The starting design was a 117-residue nanobody, modelled against a DUF397 domain-containing protein from Kitasatospora. All structures and binding outcomes described here came from computation, and none was measured.

Target sequence: MPTQIPAPGTDRATWHKARASSGTGGCVEVADFGDLVAVRDSKDLQRPPHLYPRNAWRDFTSRLRALGAVPFTTGQIQVTITADGTIALHDLIHHMAPHHYTAFEWDCFLDGVRSLEPELACA

Starting nanobody: QVQLVESGGGLVQSGDSLRLSCTASGRPFFLLNMGWYRQAPGKRRELVADISVYGKTNYADSVKGRFTISRDNTKDTVYLQMNSLKPEDTAVYYCNAFDVPTKEDYWGKGTQVTVSS

Co-folded model of the target and the binder:
């Protein structure tokens, strides 16, 4: 057996963000683990990622691309606009804490989804 | 390859509390269902508590109300808070990780908990 410890907290996930999300601040980040897709807010890494079935995330991003706007619900995934204009992403089945994105962060993600960046849809 | 390191075991008196910790490495912790099992001499290993990647908890009947499992994804650590300990809680306690995508189990080496009257 390998002895001891690669560095604690070694994140073997490959996180992808929209190309438009370059620079500072937070963004939607997506990691592909096969049957599961992890989604996080890069500015709040203490909040656990949401883990969606691959087909649920694919269907959500397809609906987002078609509508080009929020709010809506696709299966277990709901996206809403809060009173102060932030975007909240909800897992309706597992009751994980919602991710909150600024409108700018979300617009960058939407741009990536509408530009068919393949890592974001995990299709 | 998930490595698990338990700590926090020891010798305590009946009625005392003890907190076990288990730190995981080698895979993103948020993909791991985590659990604690125990094995007393001459007995089979039994589930004590587990906590899913979604935070859903499950407890053996013998520990409900006394033990609490929790996870801290920022420290890659699962905890077992054991209150109101009894001599029958004496066992080696093993950390378990189940990697949800690969469906593989991993086990720690165990930490001894001994409760004297």
């Amino acid at each position: 057996m390998p002895t001891q410890i690669p560095a604690p907290g070694t994140d073997r996930a490959t996180w992808h963000k929209a190309r438009a999300s370059s620079g500072t601040g937070g963004c939607v980040e997506v990691a592909d683990f096969g049957d599961l897709v992890a989604v996080r807010d890069s500015k709040d890494l203490q909040r656990p990622p949401h883990l969606y079935p691959r087909n649920a995330w694919r269907d959500f991003t397809s609906r987002l691309r078609a509508l080009g706007a929020v709010p809506f619900t696709t299966g277990q995934i709901q996206v809403t606009i809060t009173a102060d204009g932030t975007i909240a992403l909800h897992d309706l089945i597992h009751h994980m804490a919602p991710h909150h994105y600024t409108a700018f962060e979300w617009d960058c993600f939407l741009d990536g989804v509408r530009s068919l960046e393949p890592e974001l849809a995990c299709a | 390859q998930v490595q698990l390191v338990e700590s926090g075991g020891g010798l305590v008196q009946s009625g005392d509390s003890l907190r076990l910790s288990c730190t995981a490495s080698g895979r993103p912790f948020f993909l791991l269902n985590m659990g604690w099992y125990r094995q007393a001499p001459g007995k089979r290993r039994e589930l004590v508590a587990d906590i899913s990647v979604y935070g859903k908890t499950n407890y053996a009947d013998s520990v409900k109300g006394r033990f609490t499992i929790s996870r801290d994804n920022t420290k890659d650590t699962v905890y077992l808070q054991m209150n109101s300990l009894k001599p029958e809680d004496t066992a080696v306690y093993y950390c378990n990780a189940f990697d949800v995508p690969t469906k593989e189990d991993y086990w720690g080496k165990g930490t001894q908990v001994t409760v004297s009257s």

Residues are numbered sequentially along each chain, rather than by an antibody scheme. The nanobody sat on a largely hydrophobic surface formed by the target's strand residues L36, A38 and L51 and the loops around them. In CDR1, F30 lay among target W15, F33, A38, P49 and L51, while P28 and L31 also met F33. In CDR2, V53 and Y54 covered target L51, with Y54 reaching on to H94 and M96. In CDR3, V100 touched target L36 and P101 touched F33. From the framework, T74 rested on target Q46 and D76 hydrogen-bonded to the backbone of G9. Each variant was made from the best design up to that point, called the parent sequence, and compared with it.

The first variant was P28F/Y54H. P28 had rested on target R12 and F33, and Y54 had contacted L51, H94 and M96, with a hydrogen bond to the L51 backbone. Predicted affinity fell sharply, and no reliable pose emerged. Histidine is smaller and more polar than tyrosine and may have covered the hydrophobic residues poorly, but the effects of the two edits could not be separated.

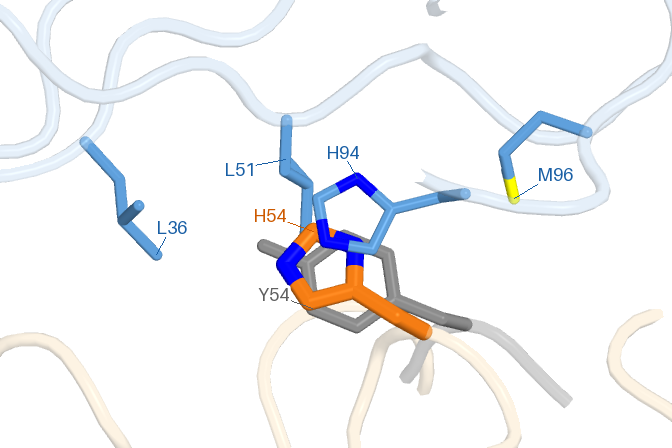
Y54H beside target L36, L51, H94 and M96, with the old side chain in gray, the new one in orange and the target's residues in blue. Dashes in these pictures mark polar contacts in a single prediction; the text goes by what most predictions agree on, which may be fewer bonds.

F30M replaced the ring lying among target W15, F33, A38, P49 and L51. The edit was predicted to be strongly deleterious, and the nanobody could not be placed with confidence. Methionine is also hydrophobic, so the loss suggested that this site needed the broad, rigid face of a ring, which a flexible chain does not supply.

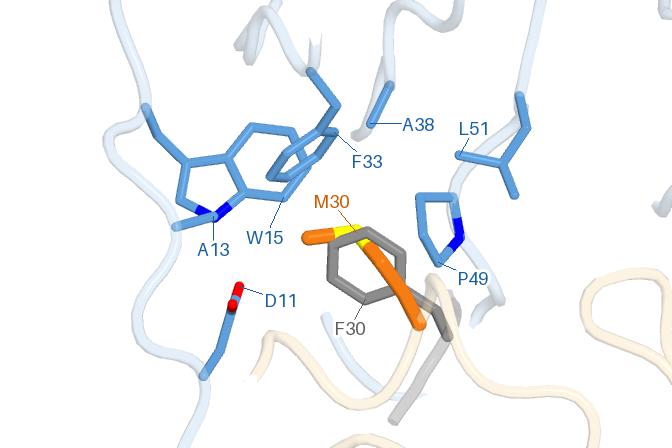
F30M among target D11, A13, W15, F33, A38, P49 and L51.

P28H/V53R changed the proline beside target R12 and F33 and the valine on target L51. Predicted affinity dropped steeply, again without a dependable pose. Arginine would bring a long, charged side chain to a hydrophobic contact, a plausible cost, although the histidine may also have contributed.

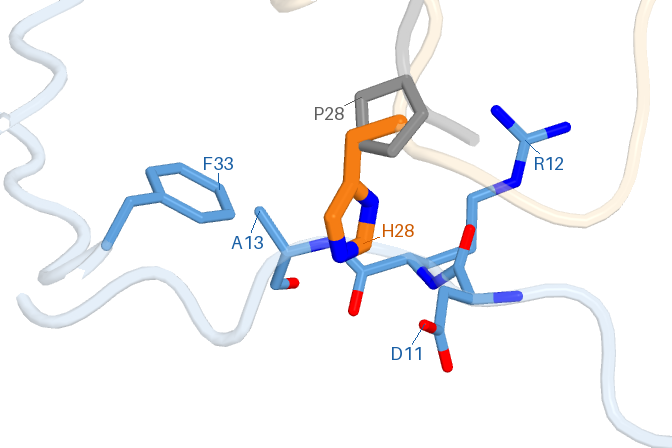
P28H near target D11, R12, A13 and F33.

P28W/P101V replaced two prolines that both touched target F33, with P28 also meeting R12. The pair was predicted to be beneficial and became the parent sequence. In a shifted pose, W28 spread across target P6, D11, W15 and F33, and V101 kept the contact with F33. Binder L31 gained target L51, while V100 lost L36. The large indole ring offered a likely explanation, since it could cover more of the aromatic patch than proline, but neither edit was tested alone.

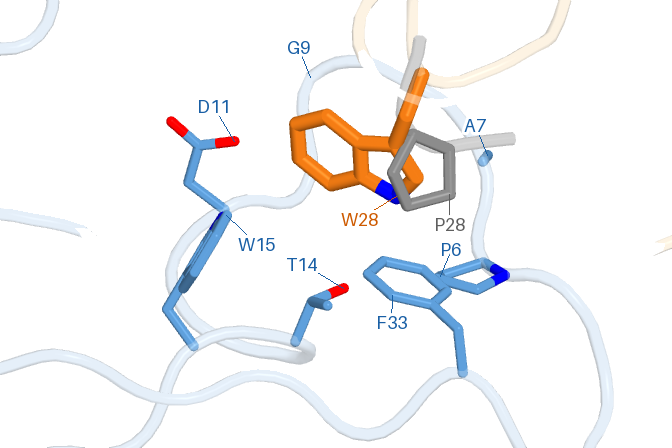
P28W with target P6, A7, G9, D11, T14, W15 and F33.

G55L added a side chain at a CDR2 position that had made no lasting contact with the target. Predicted affinity rose, and the edit was carried forward. L55 lay against target M96, which binder Y54 already touched. Leucine and methionine pack well together, so the gain probably came from extending the hydrophobic interface at its edge.

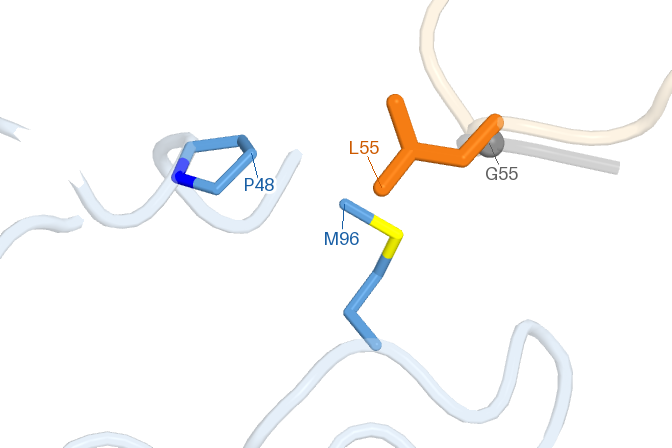
G55L beside target P48 and M96.

V53Y/L55G enlarged the residue on target L51 and removed the leucine on M96. This combination was predicted to be highly deleterious. Y53 still met L51, but G55 made no stable contact. The pose moved, and binder Y54 lost L51, although V101 settled more firmly on F33. Giving up the leucine probably explained part of the loss, and the bulky tyrosine may have displaced its neighbor.

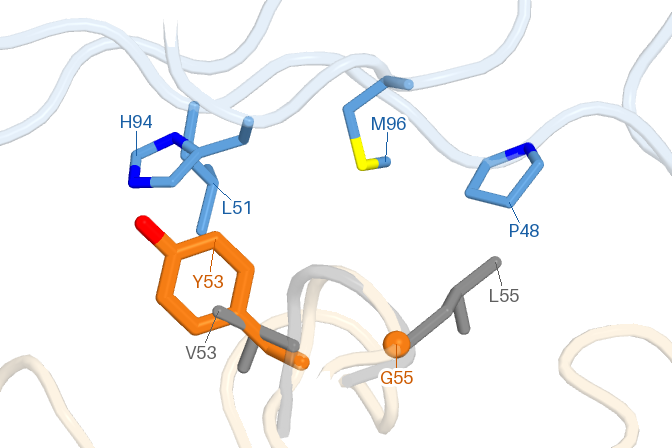
V53Y/L55G with target P48, L51, H94 and M96.

Y54L exchanged the tyrosine spanning target L51, H94 and M96 for a shorter, aliphatic residue. The result was a large fall in predicted affinity, with no trustworthy pose. Hydrophobicity alone was evidently insufficient here. The length and flat shape of tyrosine may have been needed to bridge the strand and the loop.

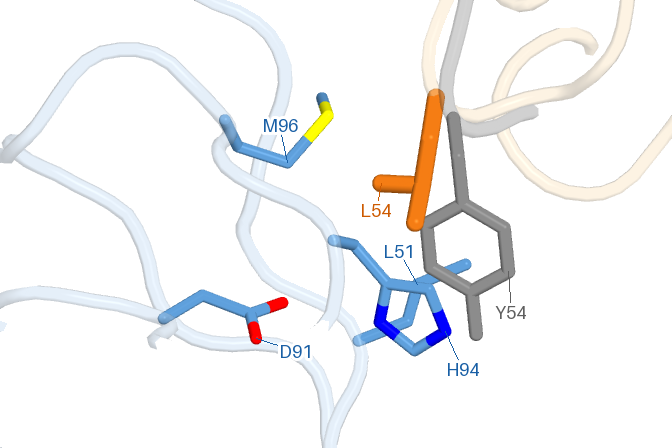
Y54L near target L51, D91, H94 and M96, with the variant laid onto the parent's pose.

F30V shortened the side chain that contacted target W15, F33, A38, P49 and L51. Predicted affinity fell a long way. V30 kept F33 and P49 but no longer reached W15, A38 or L51. New contacts elsewhere, from binder W28 to target R12 and A13 and from L55 to P48, did not compensate. Valine was probably too small to fill the space left by the ring.

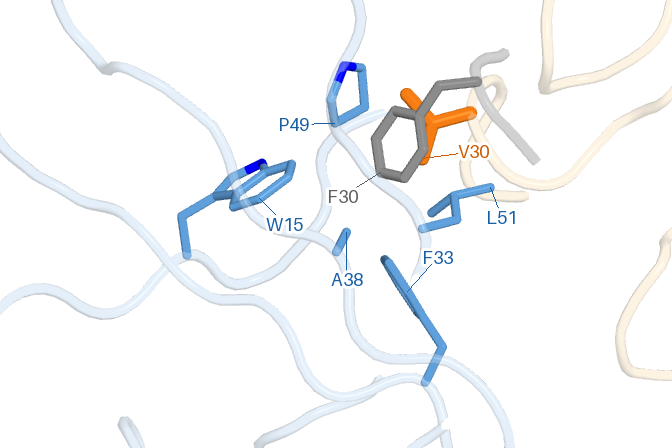
F30V among target W15, F33, A38, P49 and L51.

W28P/V53Y restored the original proline in place of the tryptophan on target F33 and put tyrosine in place of the valine on L51. The variant was predicted to be deleterious. P28 touched target D11, R12 and F33, and Y53 touched L51, but the pose changed, and binder Y54 lost L51 while L55 lost M96. Both variants containing V53Y had thus pulled Y54 off L51, which hinted at crowding in CDR2. The cost of removing the tryptophan could not be judged separately.

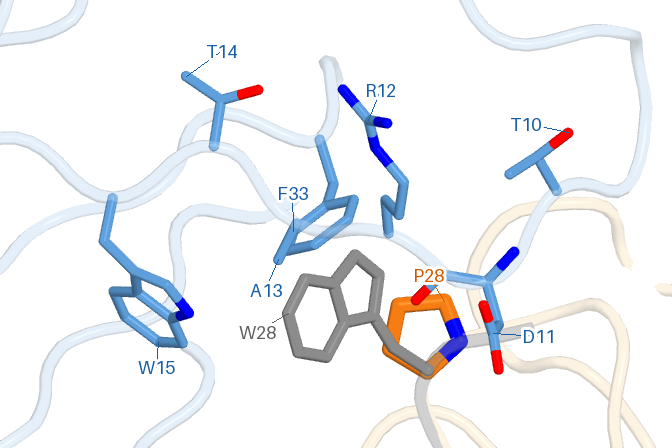
W28P with target T10, D11, R12, A13, T14, W15 and F33.

L31N altered the leucine that lay between target F33 and L51. Predicted affinity dropped heavily, and the modelling settled on no clear pose. Asparagine is close to leucine in size, so polarity was the likely problem: its amide would find no good hydrogen-bond partner in those hydrophobic side chains.

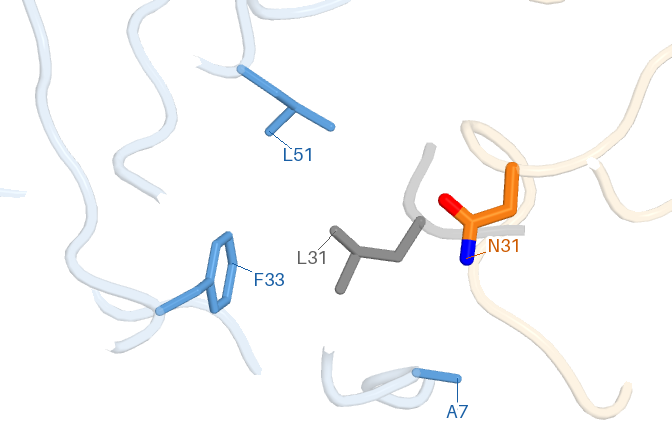
L31N near target A7, F33 and L51.

L31Y/V53I enlarged that same leucine on target F33 and L51, along with the valine on L51. Together the edits were predicted to be strongly deleterious, and the pose was uncertain. Extra bulk on two residues sharing L51 may have overfilled the space, though neither edit could be blamed individually.

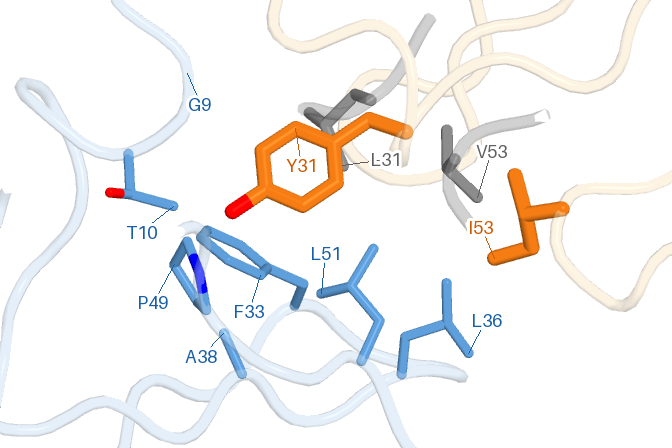
L31Y/V53I with target G9, T10, F33, L36, A38, P49 and L51.

V101Y changed a CDR3 residue that, in this comparison, only grazed target F33 and L36. Predicted affinity fell. Y101 did pack against F33, so the contacts did not explain the loss.

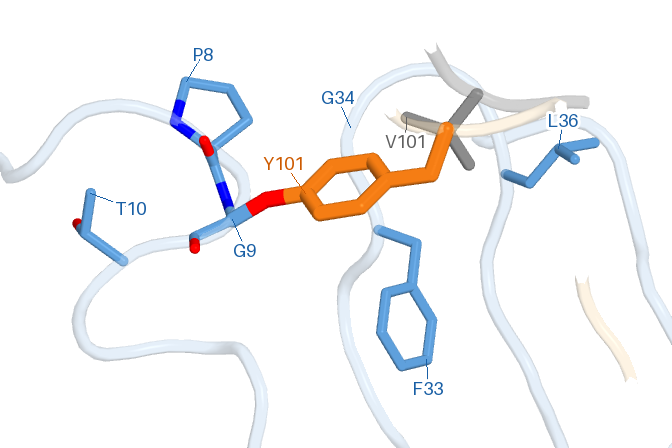
V101Y near target P8, G9, T10, F33, G34 and L36.

V53I/Y54W enlarged both the valine on target L51 and the tyrosine on L51, H94 and M96. The prediction was a large loss of affinity. I53 stayed on L51, while W54 packed against L51 and H94 and hydrogen-bonded to both H94 and the L51 backbone, but no longer touched M96. The added hydrogen bonds were therefore no guarantee of improvement. The lost methionine contact or a poorer fit of either larger residue may have outweighed them.

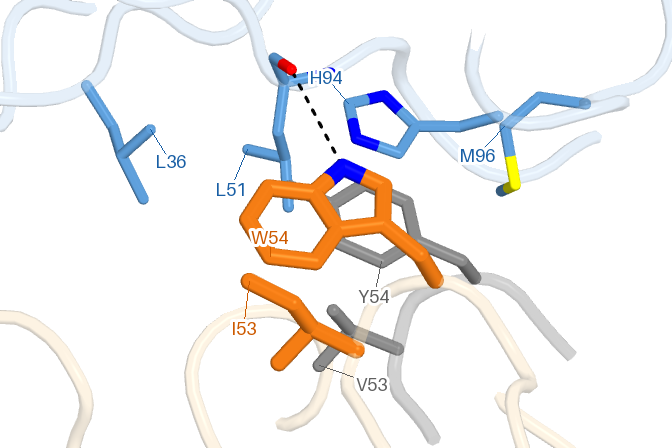
V53I/Y54W beside target L36, L51, H94 and M96.

G26V replaced a CDR1 glycine that just brushed target A7. The edit was predicted to be beneficial and joined the parent sequence. V26 itself made no persistent target contact, but the pose shifted, binder R27 gained a hydrogen bond to the backbone of target A13, and W28 gained packing on A13. The benefit was probably indirect. Valine restricts the backbone more than glycine does and may have favored a loop shape that presented its neighbors better.

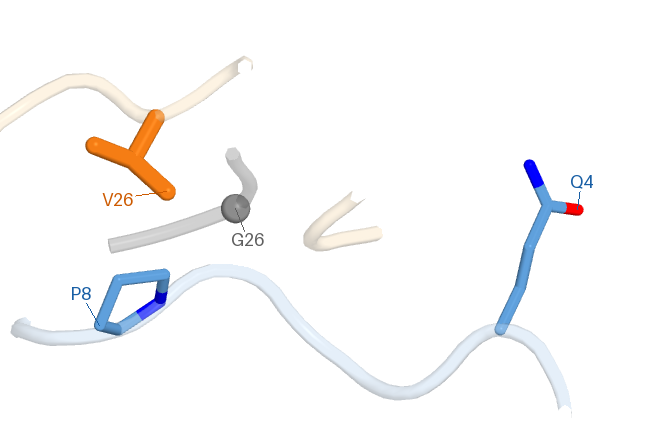
G26V near target Q4 and P8.

W28Y/D105Y combined a CDR1 edit with one in CDR3. W28 had by then covered target A13, T14, W15 and F33 and hydrogen-bonded to the T10 backbone, whereas D105 had no regular contact. Predicted affinity declined. In an altered pose, Y28 kept F33 and hydrogen-bonded to the A13 backbone, but lost the packing on A13, T14 and W15. Y105 remained off the target. The smaller ring at position 28 was the likelier cause, although an indirect effect of D105Y could not be excluded.

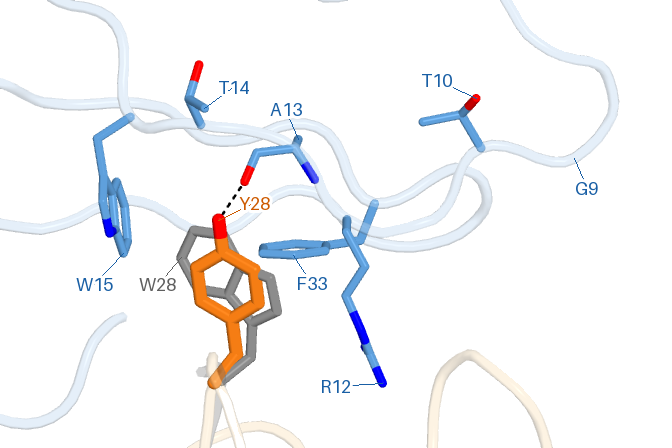
W28Y with target G9, T10, R12, A13, T14, W15 and F33.

D99E lengthened an acidic CDR3 residue that had no consistent target contact. It was predicted to be neutral, and the parent sequence was kept. E99 only skimmed target T10, and an unchanged charge at the fringe of the interface would be expected to matter little.

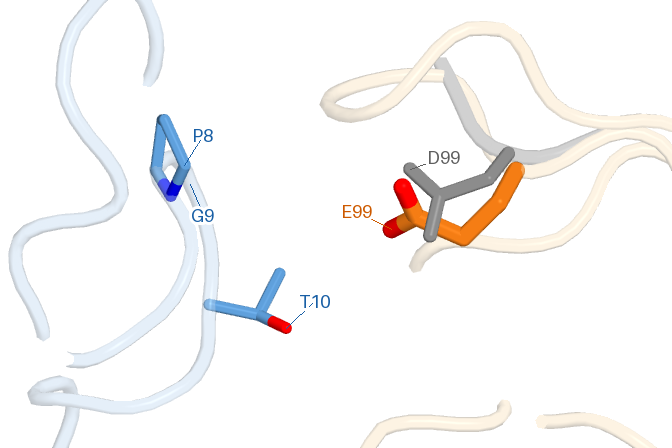
D99E near target P8, G9 and T10.

F30L/Y106S changed the phenylalanine among target W15, F33, A38, P49 and L51, together with a CDR3 tyrosine that made no steady contact. Predicted affinity fell markedly. L30 retained only F33, and S106 stayed away from the target. As the pose moved, binder L31 lost target L51 and L55 gained P48. Y106S may have played a part, but the result agreed with the methionine and valine variants in suggesting that position 30 needed its ring.

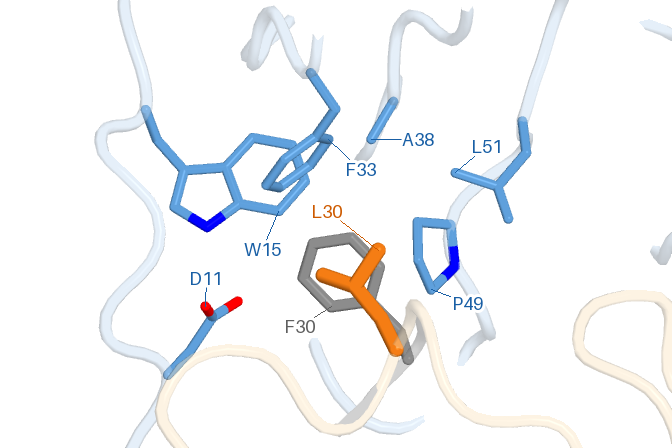
F30L among target D11, W15, F33, A38, P49 and L51, with the old binder laid onto the new pose.

The best design overall was G26V/P28W/G55L/P101V. Its predicted affinity was far above that of the starting design, and its interface was modelled with confidence.

Final nanobody: QVQLVESGGGLVQSGDSLRLSCTASVRWFFLLNMGWYRQAPGKRRELVADISVYLKTNYADSVKGRFTISRDNTKDTVYLQMNSLKPEDTAVYYCNAFDVVTKEDYWGKGTQVTVSS

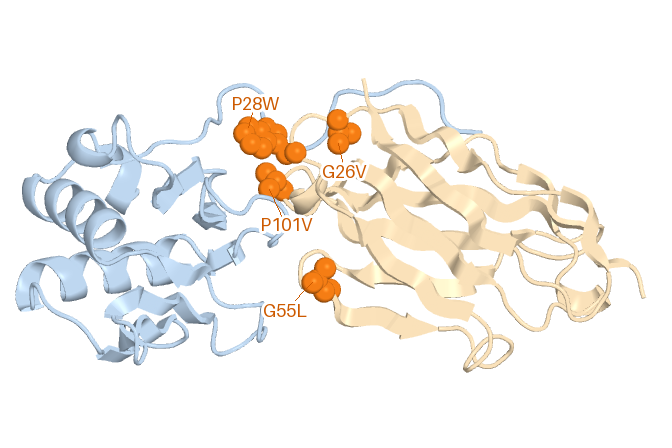
The whole final complex, with the target in pale blue, the binder in pale orange and the side chains that differ from the start as orange spheres.

Taken together, the predictions favored a binder that covered the hydrophobic surface around target F33 and L51 with closely fitted side chains. CDR1 needed phenylalanine at 30 to reach target W15, F33, A38, P49 and L51, and a medium-sized nonpolar residue, leucine, at 31 to bridge F33 and L51. Tryptophan at 28 was preferred for covering target A13, T14, W15 and F33, although it was only ever tested alongside other edits. Valine at 26 seemed to help by shaping the loop, where R27 finally hydrogen-bonded to the backbone of target D11 and A13 and W28 to that of T10. In CDR2, the predictions favored a compact valine at 53 on target L51, tyrosine at 54 across L51, H94 and M96, and leucine at 55 on M96. At the margins, valine suited position 101 better than tyrosine, and framework T74 remained on target Q46.

The predictions argued against replacing the ring at 30 with a non-aromatic side chain, putting a polar residue at 31, or exchanging the tyrosine at 54 for leucine. Histidine or tryptophan at 54, tyrosine at 31, and larger or charged residues at 53 also appeared only in variants with lower predicted affinity, though always with a second edit. An added contact or hydrogen bond generally did not pay when the existing hydrophobic packing was disturbed.